# Fitting an antibody to a bacterial nucleotidyltransferase domain

A protein surface that mixes exposed hydrophobic side chains with charged ones poses a double problem: a binder must cover the greasy patches without burying an unpaired charge. The site considered here, on a bacterial polymerase beta nucleotidyltransferase domain-containing protein, was of this kind, and the binder was an antibody Fv. All structures were computed, and every outcome reflects a prediction about the interface rather than a measured affinity.

Target: MESLITKEKIQEIADKIAKAYKPKKIILFGSWAWGKPNKNSDADLFIIKDENKSQIEMMREVDRILCDRDIPVDILVYKPEQLEKRKTLGDPFILKIINSGKVLYEY

Starting antibody: VH: QVQLQQPGAELVKPGASVKLSCKASGYTDDIFLINWVKQRPGQGLEWIGNIDTDVGRTHYNEKFKNKATLTVDTSSSTAYMQLSSLTSDDSAVYYCANVLHLLDYWGQGTLVTVSA VL: DIVMTQAAPSVPVTPGESVSISCRSSKSLDNIDGNIPLYWFLQRPGQSPQLLIYRVSDRFSGVPDRFSGSGSGTAFTLRISRVEAEDVGVYYCLQQNGDSDTFGAGTKLELK

Predicted complex (target, then binder):
């Protein structure tokens, strides 16, 4: 049984993360932001959080917050300094997220 | 001191697969993105895709998504591209490259020749 | 995908002259943060490509200041002042703004 993914449900997921985790920013990327999503496409969320934990630990914390979610979501969490380094290096993945992604939340 | 080492040539039969290697001296915070580029003799450059060596995330040109498979072995600092179902159209030089704003490293290219 | 067009397949030049090489994109490459992902490469005969310019106008380390890039939107130019014999080769533009990276077809710089 799969829920219909909508931009409204994606925003609700972002709002839940914002309330519980209080990140600096949440950006929607991937097919739901700039492509042609289908029913098998995950909602891709890029989260900026200044926290003294590893990337994997931060992703797991967000995943726990979303344990009752009814749509598939992929989570990527960066610290602000990691983001700035990848921007300076010209990482095309990161640059596309910040330039073409849809900001769902910003502190 | 980062060098990308590729074998010089591969001779393969139509219908077969080949796995091309791209060995780096090491991966670092600055050396994380390996691109693959095709160039037929006398022709221009064509981007195949890339792989993030930290997490294994791949991104493919749609034209090549059913032809090429990108992988990485971080313990040996080696990126791989497997080309499947080879035809004469696949005969080309294949480069691996780590090109970012502060880094410009290209392998010397591997000449793949597909012959009956 | 974004199509990159280099209208001139070759440009003849006399050493010491200045030349411009054009590249056009099928869609605007303008970005919110001003980071336009437009690159220029040189491939000399028998060699791998090498980066000259990134972000439209930023010279890569070690590239002589006689190479300069400009442009915005859909139109981009590489200018080479005081061309030297070592500048011969094929020049490619590349964009990283679309779903796939795409190169232009290349412009060959030839000595007259």
């Amino acid at each position: 049984m799969e829920s219909l993914i909508t931009k409204e449900k994606i925003q609700e997921i972002a709002d839940k993360i914002a309330k519980a985790y209080k990140p600096k920013k949440i950006i929607l990327f991937g097919s739901w932001a700039w492509g042609k999503p289908n029913k098998n496409s995950d909602a891709d969320l890029f989260i900026i959080k200044d926290e003294n934990k590893s990337q994997i630990e931060m992703m797991r914390e967000v995943d726990r917050i979303l344990c009752d979610r009814d749509i598939p979501v992929d989570i990527l969490v960066y610290k602000p300094e990691q983001l700035e380094k990848r921007k300076t290096l010209g990482d095309p993945f990161i640059l596309k997220i910040i330039n073409s992604g849809k900001v769902l939340y910003e502190y | 001191q980062v060098q990308l080492q590729q074998p010089g040539a591969e001779l393969v039969k139509p219908g077969a697969s080949v796995k091309l290697s791209c060995k780096a001296s090491g991966y670092t915070d600055d050396i994380f993105l390996i691109n693959w580029v095709k160039q037929r003799p006398g022709q221009g450059l064509e981007w195949i895709g890339n792989i993030d060596t930290d997490v294994g995330r791949t991104h493919y040109n749609e034209k090549f998504k059913n032809k090429a498979t990108l992988t990485v072995d971080t313990s040996s600092s080696t990126a791989y591209m497997q080309l499947s179902s080879l035809t004469s159209d696949d005969s080309a030089v294949y480069y691996c490259a780590n090109v970012l704003h502060l880094l410009d490293y290209w392998g010397q290219g591997t000449l793949v020749t597909v012959s009956a | 995908d974004i199509v990159m067009t280099q209208a001139a397949p070759s440009v003849p030049v006399t050493p010491g002259e200045s030349v411009s090489i054009s590249c056009r994109s099928s869609k605007s490459l303008d970005n919110i943060d001003g980071n336009i992902p437009l690159y220029w490469f040189l491939q000399r005969p028998g060699q791998s490509p090498q980066l000259l310019i990134y972000r439209v106008s930023d010279r890569f380390s070690g590239v002589p200041d006689r190479f300069s890039g400009s442009g915005s939107g859909t139109a981009f130019t590489l200018r080479i002042s005081r061309v030297e014999a070592e500048d011969v080769g094929v020049y490619y533009c590349l964009q990283q703004n679309g779903d796939s990276d795409t190169f232009g077809a290349g412009t060959k710089l030839e000595l007259k």

Residues are numbered sequentially along each chain, with HC and LC marking the antibody's heavy and light chains. Each mutant was compared with the baseline, the best design up to that point.

In the starting model, HC D29 and D30 formed salt bridges with target K85, HC D52 and D54 with target R86, and LC D99 with target K96. Between these charges, antibody side chains rested on target L89, P92 and F93.

## CDR-H3 and the surrounding loops

HC H101N was expected to weaken binding greatly. The histidine had packed against target L89 and G90, and its backbone had hydrogen-bonded to that of L89. The mutant could not be placed reliably on the target. Asparagine can make the same backbone bond, so the loss probably lay in the ring's packing or its support of the loop.

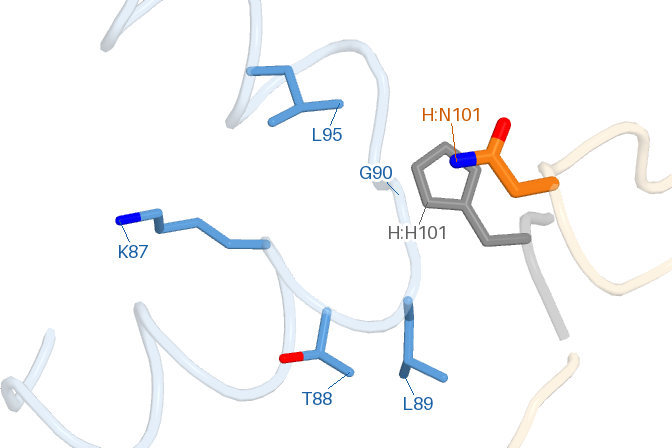
HC H101N beside target L89 and G90, with the old side chain gray, the new one orange and target residues blue. Throughout, dashed lines are the polar contacts of just the one model drawn; the text counts only contacts that most of the models share.

Predicted binding with LC D33R held steady. The aspartate in CDR-L1 had only grazed target L95 and N99, whereas the longer arginine lay against I98 and N99. That charge reversal mattered so little suggested that neither charge was important here. The starting design remained the baseline.

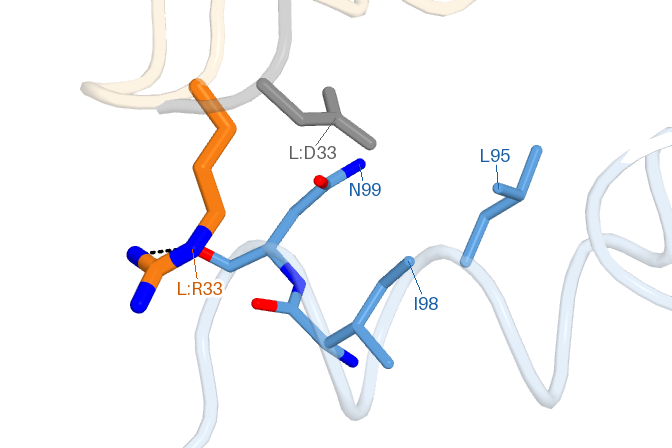
LC D33R near target L95, I98 and N99.

Swapped into the baseline, HC L102M did not alter modelled binding. Leucine had brushed target L89, and methionine brushed T88 instead. One hydrophobic side chain apparently served as well as the other, and leucine was retained.

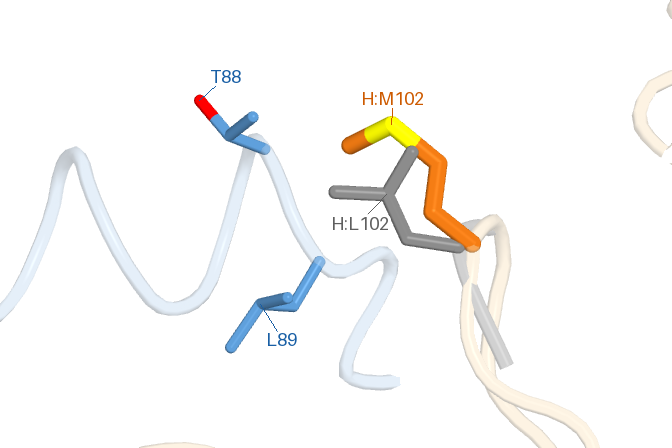
HC L102M near target T88 and L89.

The HC L100R mutant seemed, by prediction, to bind far less strongly than the baseline. Leucine had packed on target L89, and with arginine no dependable complex emerged. A long, charged side chain was probably a poor partner for that hydrophobic surface.

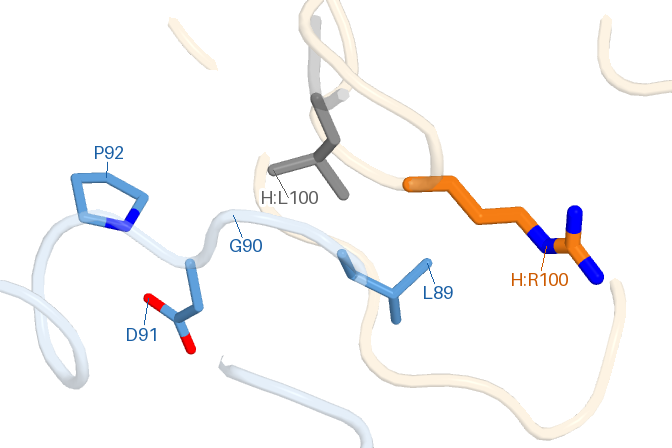
HC L100R laid onto the baseline pose, beside target L89, G90, D91 and P92.

Swapping in HC D30F left the antibody a weaker binder in the prediction. The CDR-H1 aspartate had formed a salt bridge with target K85, which phenylalanine cannot do. The mutant's position on the target was uncertain, but the loss of this charge pair was a plausible cause.

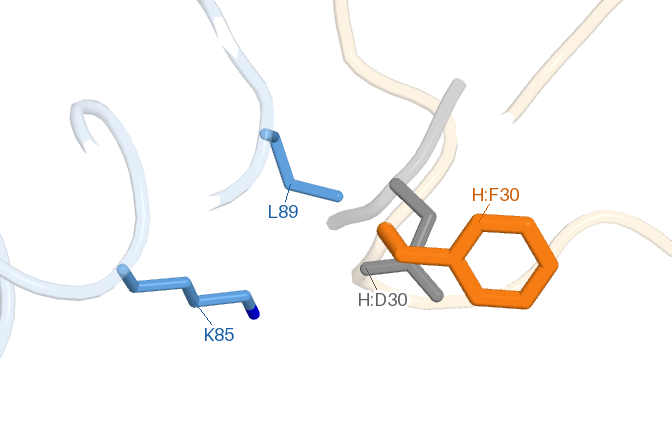
HC D30F near target K85 and L89.

HC L102P was expected to weaken binding sharply, and it yielded no trustworthy binding geometry. The leucine's faint contact with target L89 hardly explained so large an effect. Proline restricts the backbone and removes an amide hydrogen, so it may have distorted CDR-H3 immediately beside HC H101.

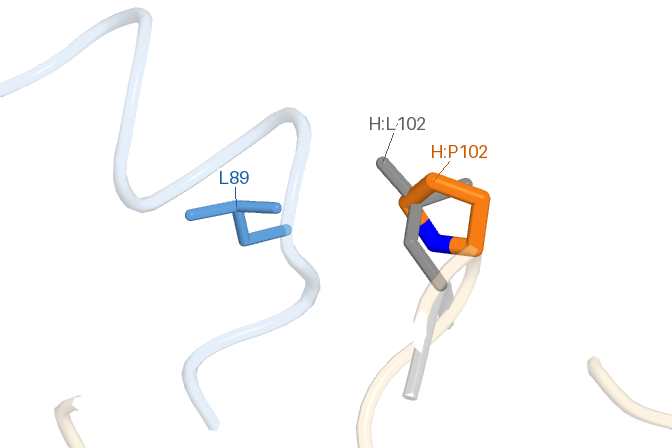
HC L102P near target L89.

## CDR-L1 and the heavy-chain contacts

Predicted binding with LC I32Y improved greatly. Isoleucine had scarcely reached target N99, but tyrosine packed against L95, K96 and N99 along a helix. An aromatic ring suits such a surface because it can cover both a leucine and the hydrocarbon stem of a lysine. Elsewhere, HC H59 gained contact with target F93, while HC D29 lost its salt bridge to K85. This mutant became the baseline.

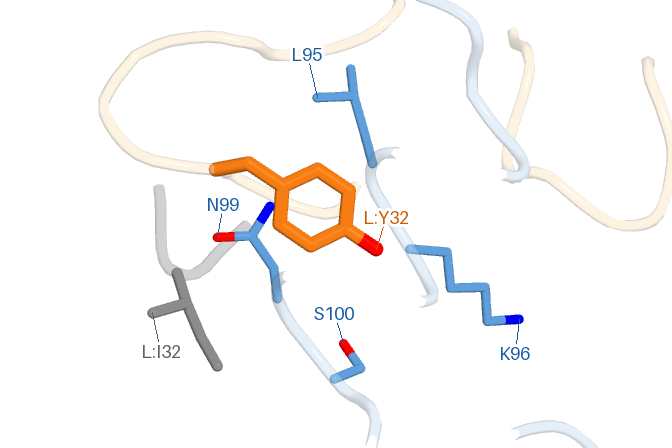
LC I32Y beside target L95, K96, N99 and S100, with the earlier antibody laid onto the new pose.

Swapped into this new baseline, HC H101N again severely impaired modelled binding. The histidine had still been packing on target L89 and G90, with its backbone bonded to L89, and the mutant again lacked a reliable pose. The added light-chain contacts evidently could not compensate.

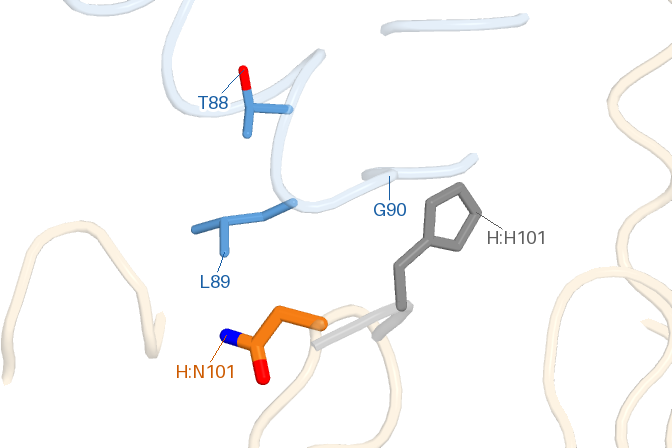
HC H101N laid onto the baseline pose, beside target T88, L89 and G90.

The HC R57L mutant appeared in the calculation to bind less strongly than the baseline. The CDR-H2 arginine had packed on target F93 while sitting close to the like charge of R86. Leucine removed that apparent repulsion and kept the F93 contact, so the contacts did not explain the decline. Arginine may have fitted the aromatic ring better, and it was kept.

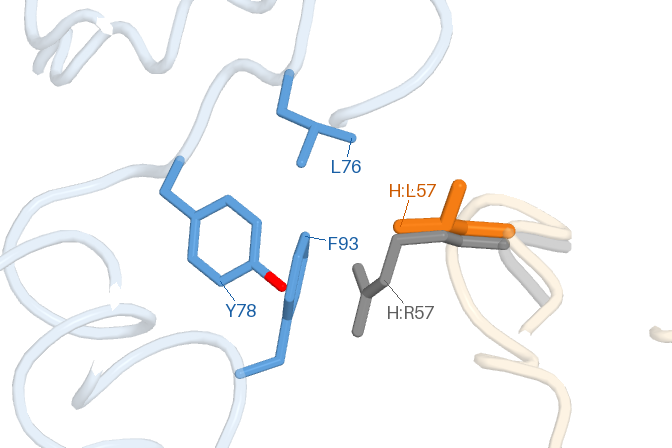
HC R57L near target L76, Y78 and F93.

Swapping in LC Y32W made the antibody a much weaker predicted binder. Tyrosine had fitted against target L95, K96 and N99, whereas the tryptophan mutant found no convincing placement. Taken with the isoleucine result, this suggested a preference for a particular shape: a single ring reached the helix, but a fused pair may have been too bulky.

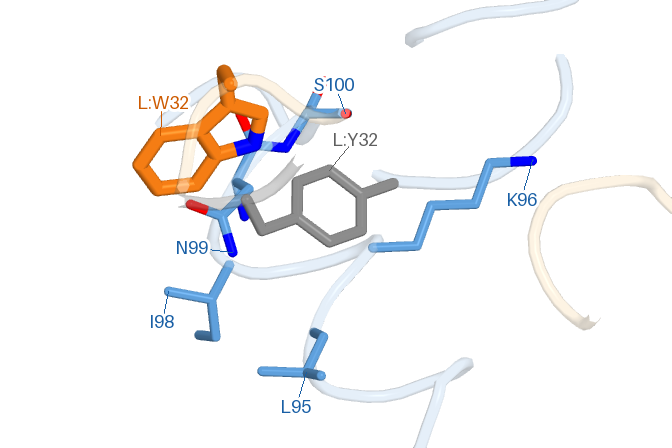
LC Y32W laid onto the baseline pose, beside target L95, K96, I98, N99 and S100.

HC L102Q was expected to weaken binding. Leucine had lightly touched target T88 and L89, while glutamine made no lasting contact, and a hydrogen bond gained between LC D33 and target N99 did not offset the change. Since methionine had been tolerated and proline had not, the position seemed to favor a hydrophobic side chain that left the backbone unconstrained.

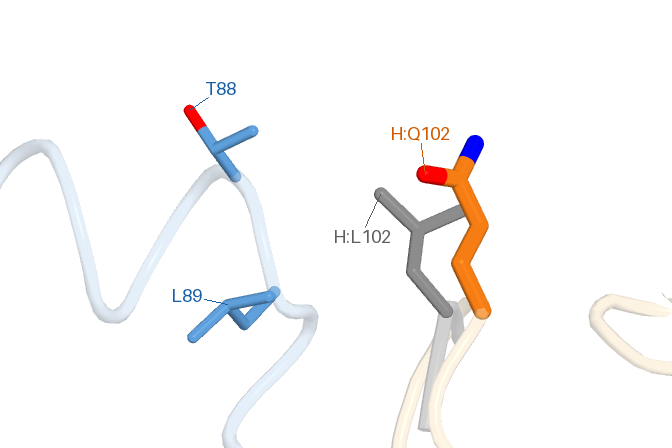
HC L102Q near target T88 and L89.

## The light-chain loops and CDR-H3

Predicted binding with LC P37L improved. The CDR-L1 proline had made no steady contact with the target, but leucine reached P92 and L95, and LC N35 also came to rest on L95. The gain probably came from covering more of this hydrophobic patch, perhaps helped by a freer loop backbone. The mutation joined LC I32Y in the baseline.

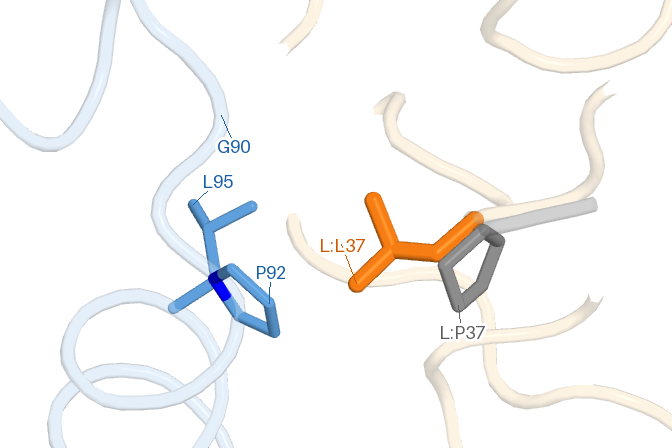
LC P37L beside target G90, P92 and L95.

Swapped into that baseline, LC D33F impaired computed binding. The aspartate residue by then made a backbone hydrogen bond to target N99, which phenylalanine exchanged for packing on I98 and N99. Arginine had made similar contacts without benefit, so packing here seemed to be worth little. The lost bond may explain why only phenylalanine did harm, although the two were tested on different baselines.

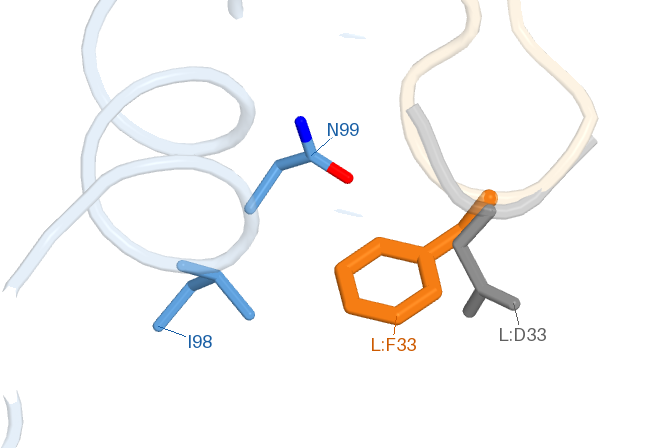
LC D33F near target I98 and N99.

The LC G98A mutant seemed, in the model, to bind about as strongly as the baseline. Glycine in CDR-L3 had no persistent contact, and alanine's methyl group added one with target K96. Meanwhile HC F32 lost its packing on target D91. These small changes may have cancelled, and glycine stayed.

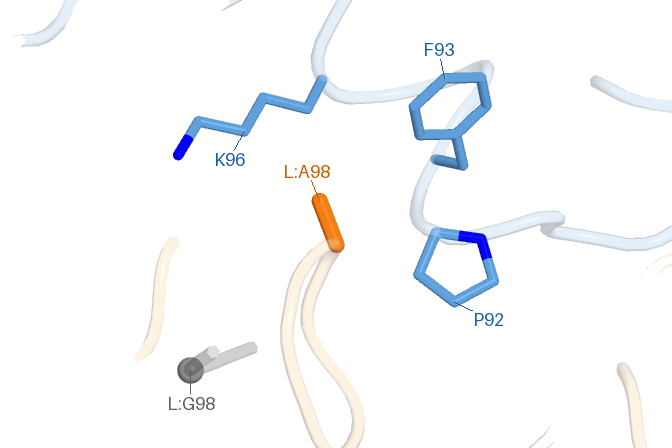
LC G98A near target P92, F93 and K96, with the earlier antibody laid onto the new pose.

Swapping in HC L103I left an equally good predicted binder. Both isomers packed on target L89, although HC F32 again lost contact with target D91. Hydrophobic character probably mattered more here than the position of the branch, and the baseline was unchanged.

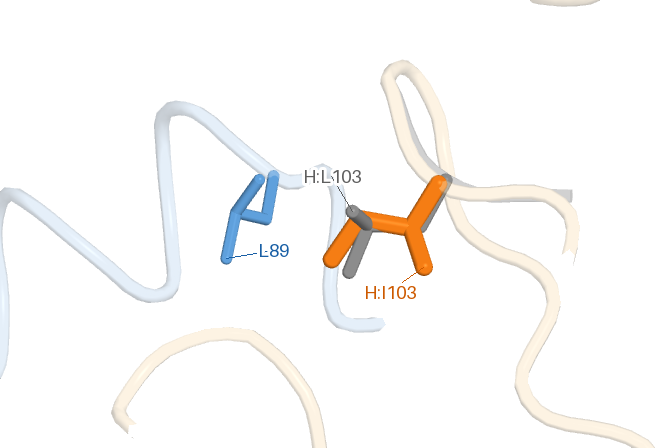
HC L103I beside target L89.

HC L100G was expected to weaken binding greatly. Without a side chain, the residue only skimmed target L89, and LC Y32 lost its packing on target L95. A new backbone hydrogen bond from HC D29 to target K85 and packing of HC L33 on target P92 did not make up the difference. With arginine also disfavored, the position appeared to need nonpolar bulk against L89, and leucine was retained.

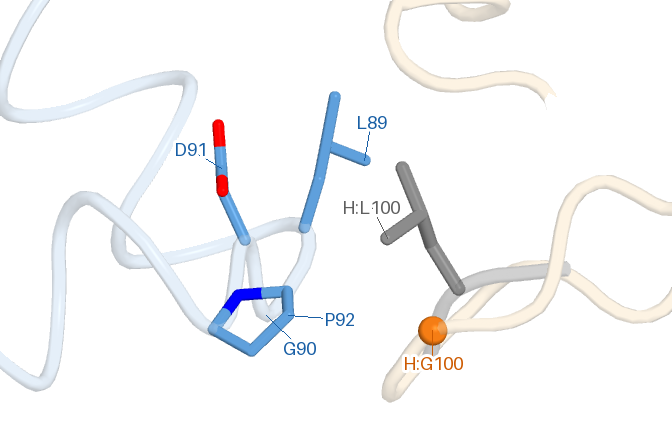
HC L100G laid out beside target L89, G90, D91 and P92.

## The assembled interface

The best design carried LC I32Y/P37L and an unchanged heavy chain. It was predicted to bind far better than the starting antibody, although its modelled interface was only moderately certain.

Final antibody: VH: QVQLQQPGAELVKPGASVKLSCKASGYTDDIFLINWVKQRPGQGLEWIGNIDTDVGRTHYNEKFKNKATLTVDTSSSTAYMQLSSLTSDDSAVYYCANVLHLLDYWGQGTLVTVSA VL: DIVMTQAAPSVPVTPGESVSISCRSSKSLDNYDGNILLYWFLQRPGQSPQLLIYRVSDRFSGVPDRFSGSGSGTAFTLRISRVEAEDVGVYYCLQQNGDSDTFGAGTKLELK

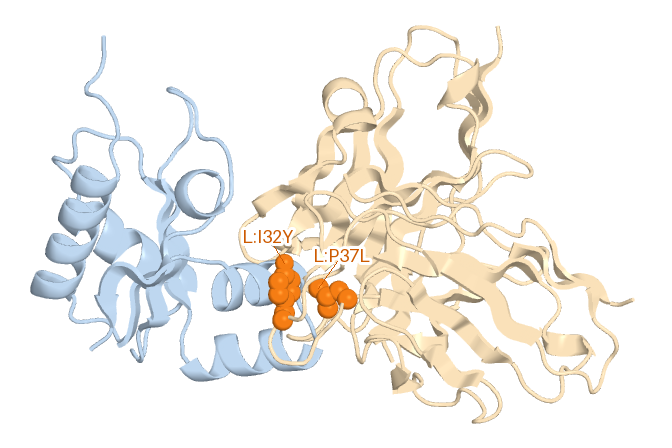
The final complex, with the target pale blue, the antibody pale orange and the mutated side chains as orange spheres.

## What the target asked of a binder

The predictions favored close, largely hydrophobic packing around target L89. This meant leucine at HC 100, histidine at HC 101 with its backbone bonded to L89, leucine or methionine at HC 102, and leucine or isoleucine at HC 103. They also favored covering the stretch from target P92 to N99, with tyrosine at LC 32 against L95, K96 and N99, and leucine at LC 37 against P92 and L95.

Around these patches, the models preferred aspartate at HC 30 opposite target K85 and arginine at HC 57 against target F93. HC D52 and D54 paired with target R86 in both the starting and final designs, but their contribution was not tested.

The changes to avoid were arginine or glycine at HC 100, asparagine at HC 101, proline or glutamine at HC 102, and an oversized ring at LC 32. Phenylalanine at HC 30 or LC 33 and leucine at HC 57 were also predicted to weaken binding. Added hydrophobic surface was favored only where it fitted the target without displacing a useful interaction.